Mutating an antibody Fv against an ArnR1-like winged helix domain

The starting design is an antibody Fv that sits across the helices and strands of its target, an ArnR1-like winged helix-turn-helix domain-containing protein from Nitrosotenuis. All the structures and binding effects here are computed, not measured.

Target: MKTLSHIVKTLVDKGPECKTCLARDTNLNYARLAKHIVWLEKKGLVESKIESSKINIVLTKDGKEFASIISDIS

Starting design: VH: EVKLLESGPGLVAPSESLSITCTISGFSSTSFAISWIRQPPGKGLEWLGVIASDGGTAFNSLFKSRLSITRDNSKSQVFLEMDSLQTDDTAMYYCAKIGVTGQFDYWGQGTSVTVSS VL: EIVMTQSPKFMSTSIGDRVNITCKATQNVDADVTWYQQKPGQSPQALIFLADIRYTGVPARFTGSGSGTDFTLTINNVKSEDLADYFCLQSFGLPLTFGSGTKLEIK

The predicted pose of the binder on its target:
């Protein structure tokens, strides 16, 4: 919950991010980050977005709703 | 349980156009990014381009002038169009789902395209 | 465009051997390298992503290493089922680029 909340909040605050940027901004190693963002993708909460020369990670509409819910819980 | 299936013409005459459809199936209708990759006989993989769920695209510059990638999310389909085919465009053509970590997690079985008179 | 230089192009090895396959990028790609195995007549399948993370179900004898520009796939204790082509992919930047491939044959 805390790690997922941190990732999701970071995407709310920063918008679309590359995976290395997201790892840096969340202070997670790639293995931990990958586990969570793969789970978020399977739940339809994140997706890929093409920006400039990168494929970035972005919250979906459902992902933004999820972010609002977990913010209210804490 | 995401599955991808390419459907193409098999044989194309030189200077003609190629159309390939990638049909994506799974229990969720989640939209995701799809790349097209080809493999000439006995050779390596060539990335052609990608389309994100929002319709944004990027292309390999070598093919950019001849390629179009479009999608119809209501049908769970992605389309590759390539113009002005030559014999060296003969290849196995794949669609693949690119994950948010940047790798191709799921590949179609491929569809063979031969360019010959 | 980021070029991935893969070597060797061809390798013949014996069961039980250790094999190293390298990819070198023309610029920093962080850890954004994936290794694929393509068995004869099949589509590629991912072995390792983010340079060193094995996919579920991939045997532990496959390991990945490297970051920045130099990447290695190591196959320890080669088995007959490892007969395949192997490719690296960088996903740091667009266009996405593959290494030219390594054909592994078992003596």
């Amino acid at each position: 919950m805390k790690t997922l909340s941190h990732i999701v909040k970071t995407l709310v605050d920063k918008g679309p991010e590359c995976k290395t940027c997201l790892a840096r901004d969340t202070n997670l190693n790639y293995a931990r980050l990958a586990k969570h963002i793969v789970w978020l993708e399977k739940k339809g909460l994140v997706e890929s977005k093409i920006e400039s020369s990168k494929i970035n990670i972005v919250l979906t509409k459902d992902g933004k709703e999820f972010a609002s819910i977990i913010s209210d819980i804490s | 349980e995401v599955k991808l299936l390419e459907s193409g013409p098999g044989l194309v005459a030189p200077s003609e156009s190629l159309s390939i459809t990638c049909t994506i199936s799974g229990f969720s209708s989640t939209s995701f990014a799809i790349s097209w990759i080809r493999q000439p006989p006995g050779k390596g993989l060539e990335w052609l381009g990608v389309i994100a769920s929002d319709g944004g695209t990027a292309f390999n510059s070598l093919f950019k002038s001849r390629l179009s990638i479009t999608r119809d999310n209501s049908k769970s389909q992605v389309f590759l169009e390539m113009d002005s085919l030559q014999t060296d465009d003969t290849a196995m053509y794949y669609c693949a789902k690119i994950g948010v970590t940047g790798q191709f997690d799921y590949w179609g079985q491929g569809t063979s395209v031969t360019v010959s008179s | 465009e980021i070029v991935m230089t893969q070597s060797p192009k061809f390798m013949s090895t014996s069961i039980g051997d250790r094999v190293n396959i390298t990819c070198k990028a023309t610029q920093n790609v962080d850890a954004d390298v994936t290794w694929y195995q393509q068995k004869p007549g099949q589509s590629p399948q991912a072995l390792i992503f983010l340079a060193d993370i094995r996919y579920t179900g991939v045997p532990a004898r496959f390991t990945g290493s490297g970051s920045g520009t130099d990447f290695t796939l190591t196959i320890n204790n080669v088995k007959s089922e490892d007969l395949a082509d192997y490719f690296c992919l960088q996903s740091f930047g667009l266009p996405l680029t593959f290494g030219s491939g390594t054909k592994l044959e078992i003596k």

Numbering is sequential along each chain, rather than by an antibody scheme. Heavy-chain CDR-H2 lies against a target strand, with V50 and A52 on target I50 and D54 paired with target K49. In CDR-H3, V100 nestles among target I37, E41, V46 and E47, while K97 pairs with target E41. Light-chain CDR-L1 and CDR-L2 cover the helical target residues K19, T20 and Y30, and CDR-L3 meets target S53, K54 and I55. This design is the first lead.

1. Swapped into the current lead, heavy-chain S53A+T57K is predicted to boost binding. Both sit in CDR-H2. Alanine gives up the serine's hydrogen bond to target E47, and position 57 only grazes target I50 as either residue. No new contact explains the gain, though an exposed hydrogen bond may be worth little when water can replace it. Both mutations carry forward.

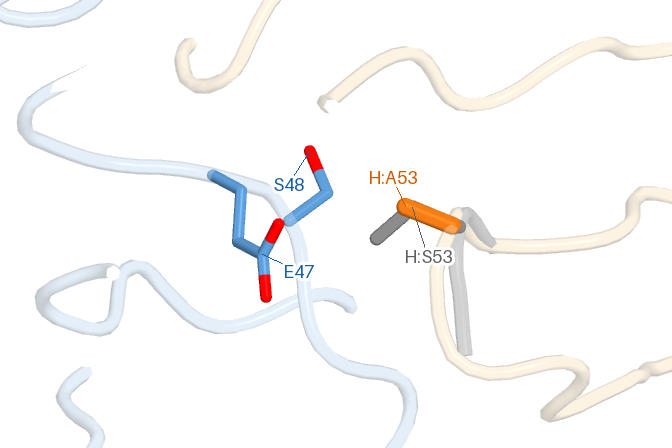
Heavy-chain S53A beside target E47 and S48, with the old side chain gray, the new one orange and target residues blue, as in all the close-ups. Only one of the repeated predictions is pictured each time, with dashes for its possible hydrogen bonds; the text counts only contacts that most of the models share.

2. Given heavy-chain S31R+V100I+T101E, the design is expected to fall short of the current lead. In CDR-H1, arginine loses the serine's hydrogen bond to target E47. In CDR-H3, isoleucine extends its packing to target I57, while glutamate keeps the backbone hydrogen bond to target K19 but stops packing against it. The losses may outweigh the extra hydrophobic contact.

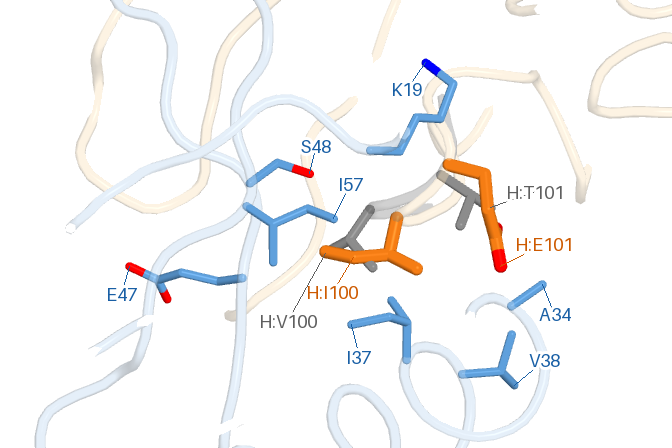
Heavy-chain V100I+T101E with target K19, A34, I37, V38, E47, S48 and I57.

3. With heavy-chain K97S+V100D plus light-chain L94T, the design likely ranks far below the current lead. It has no reliable pose to inspect. The mutations remove the salt bridge to target E41, put an acid in a partly hydrophobic pocket flanked by target E41 and E47, and shorten the CDR-L3 side chain covering target I55. Any of these could hurt.

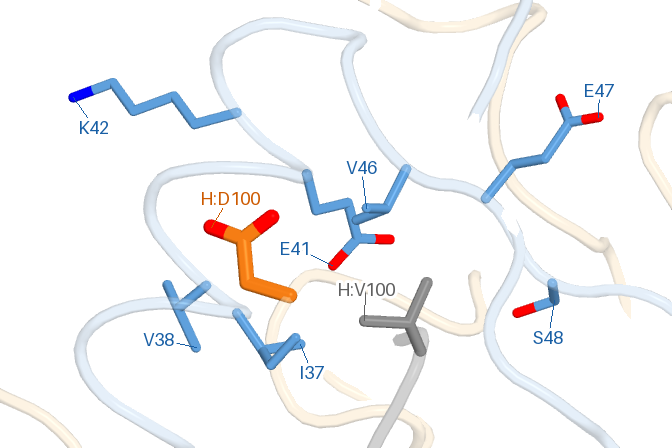
Heavy-chain V100D laid onto the earlier design's pose, among target I37, V38, E41, K42, V46, E47 and S48.

4. Heavy-chain G102W plus light-chain D32Q is a large predicted loss for binding. The Fv cannot be placed with confidence. Both original residues lie near target K19, the glycine brushing it and the aspartate forming a salt bridge. Tryptophan may crowd that spot just as glutamine removes the charge pairing.

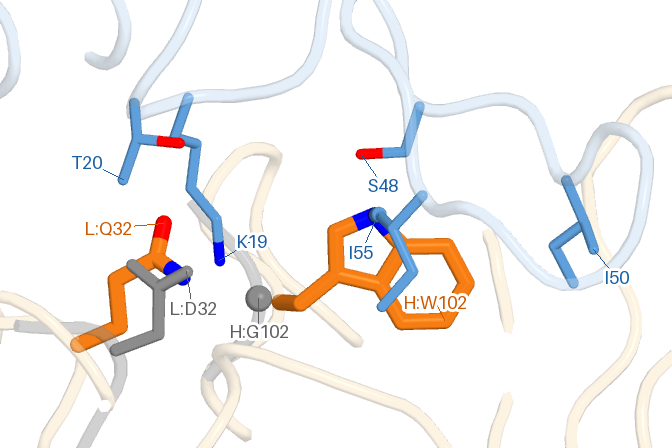
Heavy-chain G102W and light-chain D32Q with target K19, T20, S48, I50 and I55.

5. Introducing heavy-chain S29D plus light-chain D32P impairs modelled binding. Heavy-chain position 29 makes no lasting contact either way. Proline still touches target K19 but cannot form a salt bridge, and light-chain D30 switches its hydrogen bond from target T20 to target Y30. That suggests proline disturbs CDR-L1, beyond simply removing a charge.

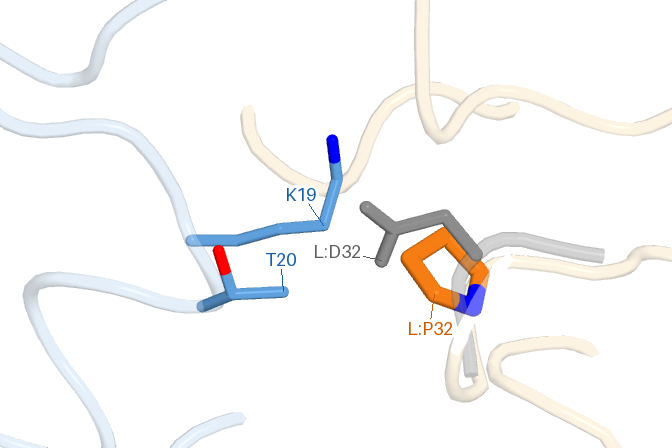
Light-chain D32P beside target K19 and T20.

6. Given heavy-chain D54I plus light-chain A31G+D32Y, binding is expected to be much weaker than the current lead's. No dependable pose emerges. The acids that paired with target K49 and K19 disappear together, along with the methyl group resting on target Y30. The combined loss is a plausible cause, though the shares cannot be separated.

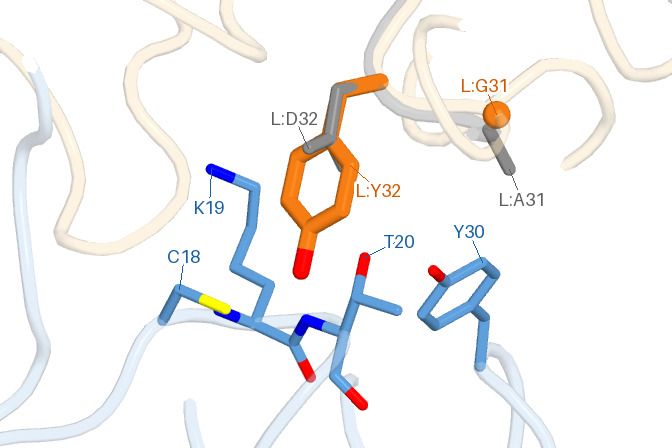
Light-chain A31G+D32Y laid onto the earlier design's pose, near target C18, K19, T20 and Y30.

7. With heavy-chain A58Y+G102D plus light-chain L94R, the design likely binds far less well than the current lead. Its pose is uncertain too. The two small heavy-chain residues only skimmed target I50 and K19, whereas the leucine packed against target S53, K54 and I55. Arginine may suit that spot poorly, bringing positive charge next to a lysine and an isoleucine.

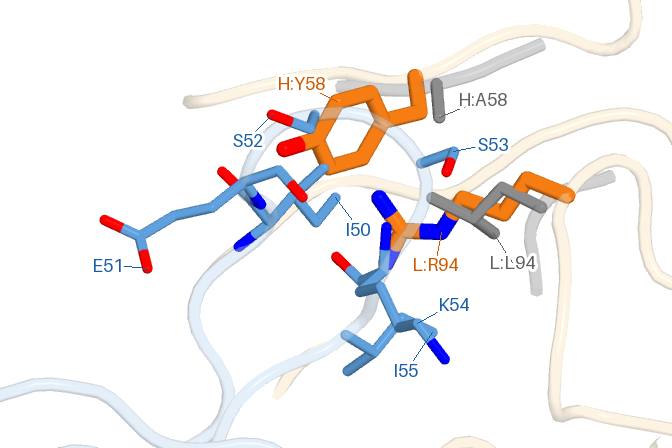
Light-chain L94R and heavy-chain A58Y laid onto the earlier design's pose, along target I50 through I55.

8. Heavy-chain S29P plus light-chain A31V is a computed loss for binding. Proline, like the serine, stays off the target, and valine touches target Y30 as alanine did. Elsewhere, heavy-chain V100 loses target V46, heavy-chain T101 trades target K19 for I37, and light-chain F92 leaves target K54. Either mutation may be nudging the Fv out of position.

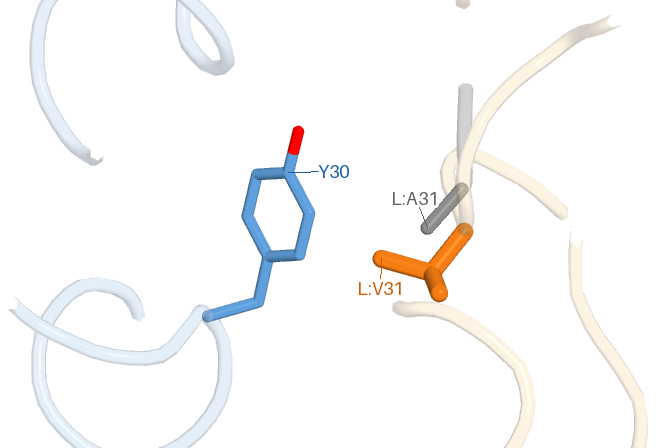
Light-chain A31V against target Y30.

9. Placed in the current lead, light-chain A31L+F49A+L96F is predicted to impair binding severely. Leucine keeps the contact with target Y30, and the new CDR-L3 phenylalanine gains packing on target I55. Trimming framework residue F49, however, uncovers target A34. That is the clearest contact lost, although the two larger side chains could also strain the fit.

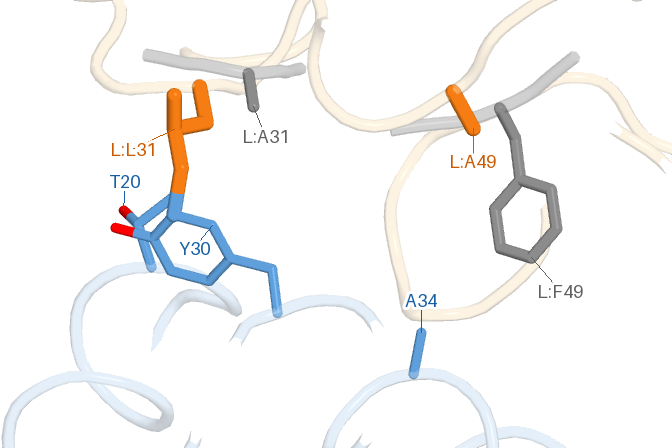
Light-chain A31L+F49A with target T20, Y30 and A34.

10. Given heavy-chain S31N+G102E, the design is expected to roughly equal the current lead. Asparagine replaces the hydrogen bond to target E47 with bonds to the backbone of target E41 and V46. Glutamate finds no steady partner, while heavy-chain T101 and light-chain D32 lose packing on target K19. Gains and losses may cancel, and the lead is unchanged.

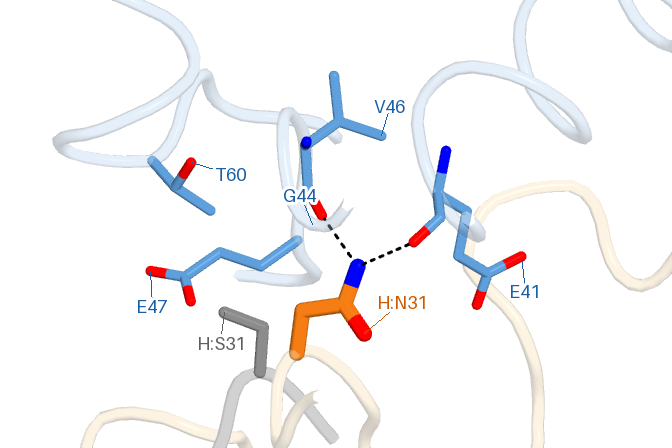
Heavy-chain S31N with target E41, G44, V46, E47 and T60.

11. With heavy-chain T101S plus light-chain F92L, the design likely ranks below the current lead. Serine preserves both the backbone hydrogen bond and the packing at target K19. Leucine loses the ring's contact with target K54, and heavy-chain V100 slips off target V46. An aromatic face suits a lysine side chain, so F92L is the more obvious suspect, though it is not tested alone.

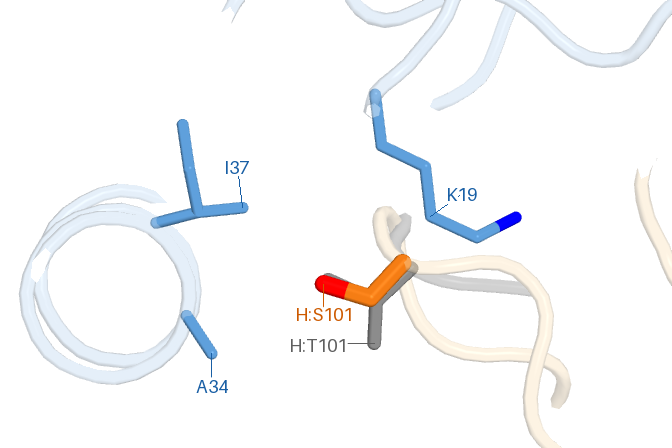
Heavy-chain T101S with target K19, A34 and I37.

12. Heavy-chain G56D plus light-chain D30G is a predicted loss for binding. The new CDR-H2 aspartate forms a salt bridge with target K49, but the CDR-L1 glycine gives up both a hydrogen bond and packing at target T20. Since heavy-chain D54 already pairs with that lysine, a second acid may add too little to compensate.

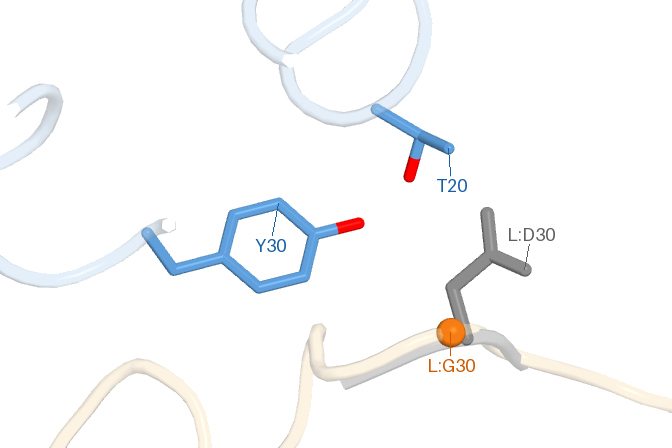
Light-chain D30G near target T20 and Y30.

13. Swapped into the current lead, heavy-chain A52V+G56D+G99A boosts computed binding. Valine offers target I50 a larger hydrophobic surface, and this time the aspartate packs on that isoleucine too. In CDR-H3, alanine touches target E41 and S48 as lightly as glycine did, though it may stiffen the loop. Better coverage of target I50 is a reasonable explanation, and all three mutations carry forward.

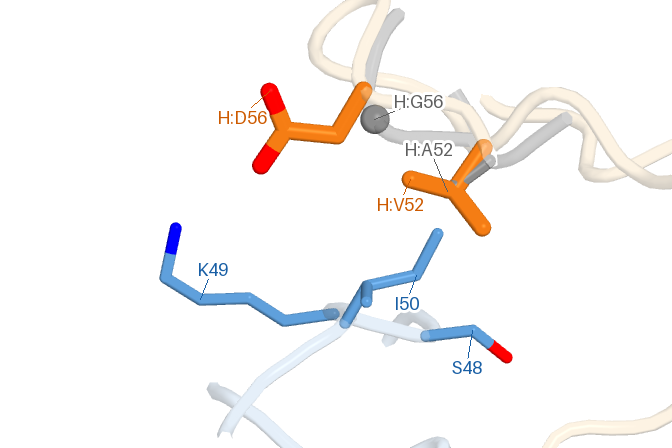
Heavy-chain A52V+G56D beside target S48, K49 and I50.

14. Given heavy-chain S31R+K57T, the design is expected to match the current lead. Here arginine turns the hydrogen bond to target E47 into a salt bridge and also rests on target T60. The restored threonine remains peripheral to target I50. Either both changes matter little or they offset each other, and neither is kept.

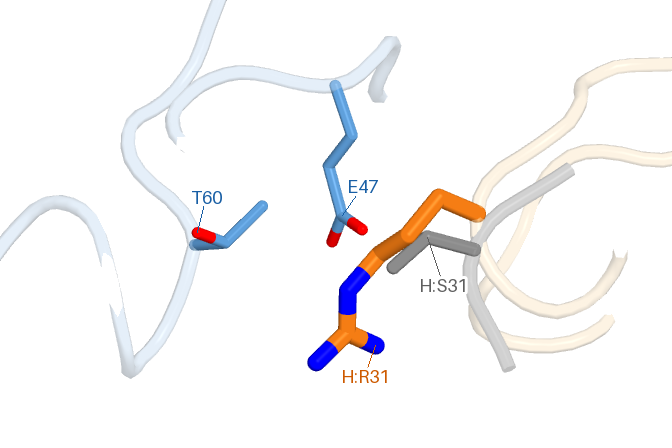
Heavy-chain S31R with target E47 and T60.

15. With light-chain D32L+G93L, the design likely ranks alongside the current lead. Leucine at 32 loses the salt bridge but still packs on target K19, which gains a backbone hydrogen bond from heavy-chain V100. Leucine at 93 adds packing on target S53 and K54. The salt bridge therefore seems replaceable when other contacts compensate. The lead stands.

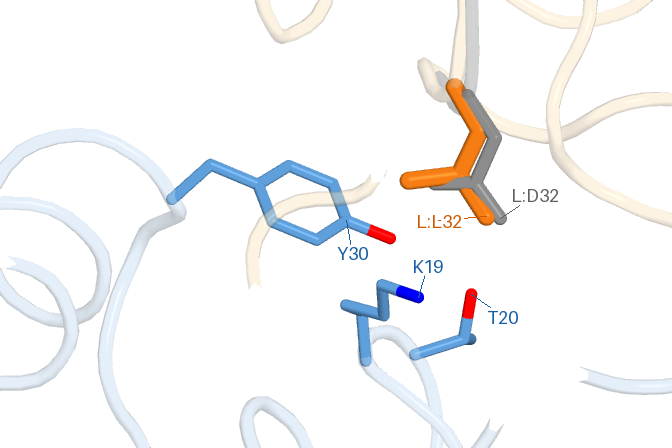
Light-chain D32L with target K19, T20 and Y30.

16. Heavy-chain G102M plus light-chain L96I is a modelled loss for binding. Methionine reaches target K19 and I55, while isoleucine loses the leucine's faint contact with target I55. Heavy-chain D105 also moves away from like-charged target E41. These changes look mostly favorable, so the contacts do not explain the result.

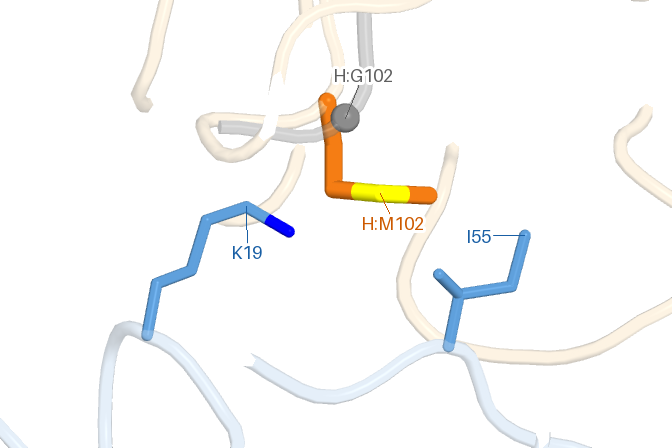
Heavy-chain G102M with target K19 and I55.

17. Added to the current lead, light-chain A31P+L94R is predicted to weaken binding sharply. Arginine hydrogen bonds to the backbone of target S52 and S53 but abandons the packing on target K54 and I55. Proline stays on target Y30, yet neighboring light-chain D30 lets go of target T20. Both light-chain loops lose contacts that the arginine's bonds apparently cannot replace.

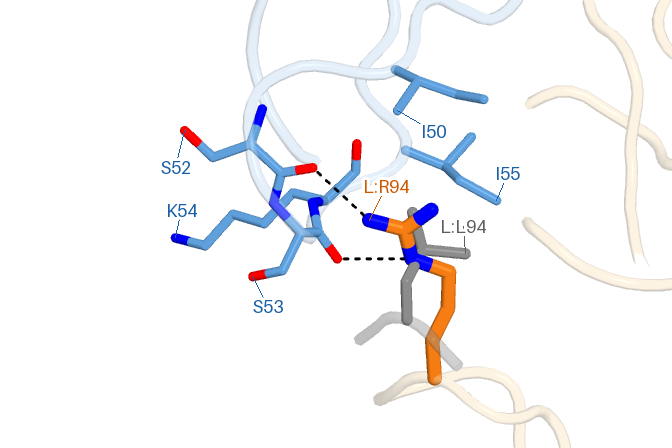
Light-chain L94R with target I50, S52, S53, K54 and I55.

18. Given heavy-chain S31H plus light-chain L94Y, the design is expected to surpass the current lead. Histidine trades the hydrogen bond to target E47 for packing on target T60. Tyrosine keeps all the leucine's contacts, including the backbone hydrogen bond with target S53, and also reaches target I50. Heavy-chain A53 now packs on target E47, while heavy-chain V100 leaves target I37 and V46 and gains S48. The ring's wider coverage plausibly helps, though the credit cannot be divided. Both mutations are kept.

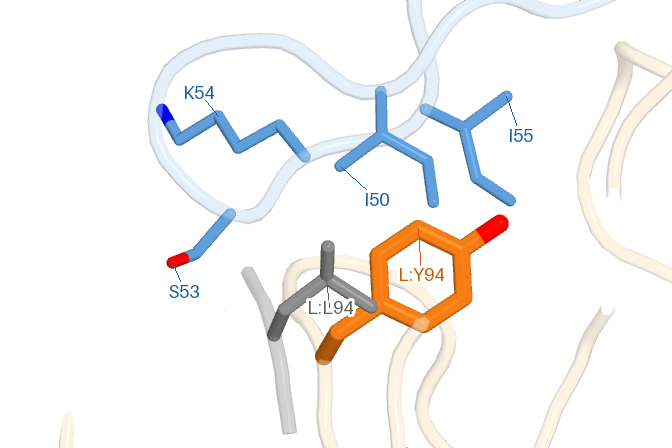
Light-chain L94Y with target I50, S53, K54 and I55.

Design 18 is the best overall, with a confidently modelled interface and far better predicted binding than the start. It carries heavy-chain S31H+A52V+S53A+G56D+T57K+G99A and light-chain L94Y.

Final design: VH: EVKLLESGPGLVAPSESLSITCTISGFSSTHFAISWIRQPPGKGLEWLGVIVADGDKAFNSLFKSRLSITRDNSKSQVFLEMDSLQTDDTAMYYCAKIAVTGQFDYWGQGTSVTVSS VL: EIVMTQSPKFMSTSIGDRVNITCKATQNVDADVTWYQQKPGQSPQALIFLADIRYTGVPARFTGSGSGTDFTLTINNVKSEDLADYFCLQSFGYPLTFGSGTKLEIK

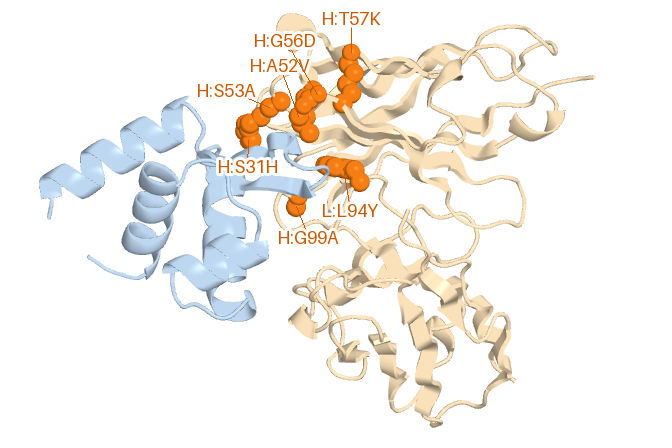
The whole final complex, with the target pale blue, the binder pale orange and side chains that differ from the start as orange spheres.

So what does this target want? The predictions chiefly favor close packing around target I50 and I55: valine at heavy-chain 52, aspartate alongside at heavy-chain 56, and a large, uncharged side chain such as tyrosine at light-chain 94. They also favor keeping heavy-chain V100 between the target's helix and strand, light-chain F49 on target A34 and light-chain F92 on target K54.

Around that packing, the best design retains heavy-chain K97 against target E41, heavy-chain D54 against target K49, and light-chain D30 hydrogen bonded to target T20. Light-chain D32 suits target K19, although leucine is tolerated together with light-chain G93L. Heavy-chain 31 accepts several polar residues, and extra hydrogen bonds or salt bridges there bring no clear predicted gain.

The predictions disfavor designs with arginine or threonine at light-chain 94, an acid at heavy-chain 100, proline in CDR-L1, or tryptophan or methionine at heavy-chain 102. Every design replacing light-chain A31 also ranks lower. Since mutations always come in groups here, these preferences are inferences from combinations, and any single substitution could behave differently alone.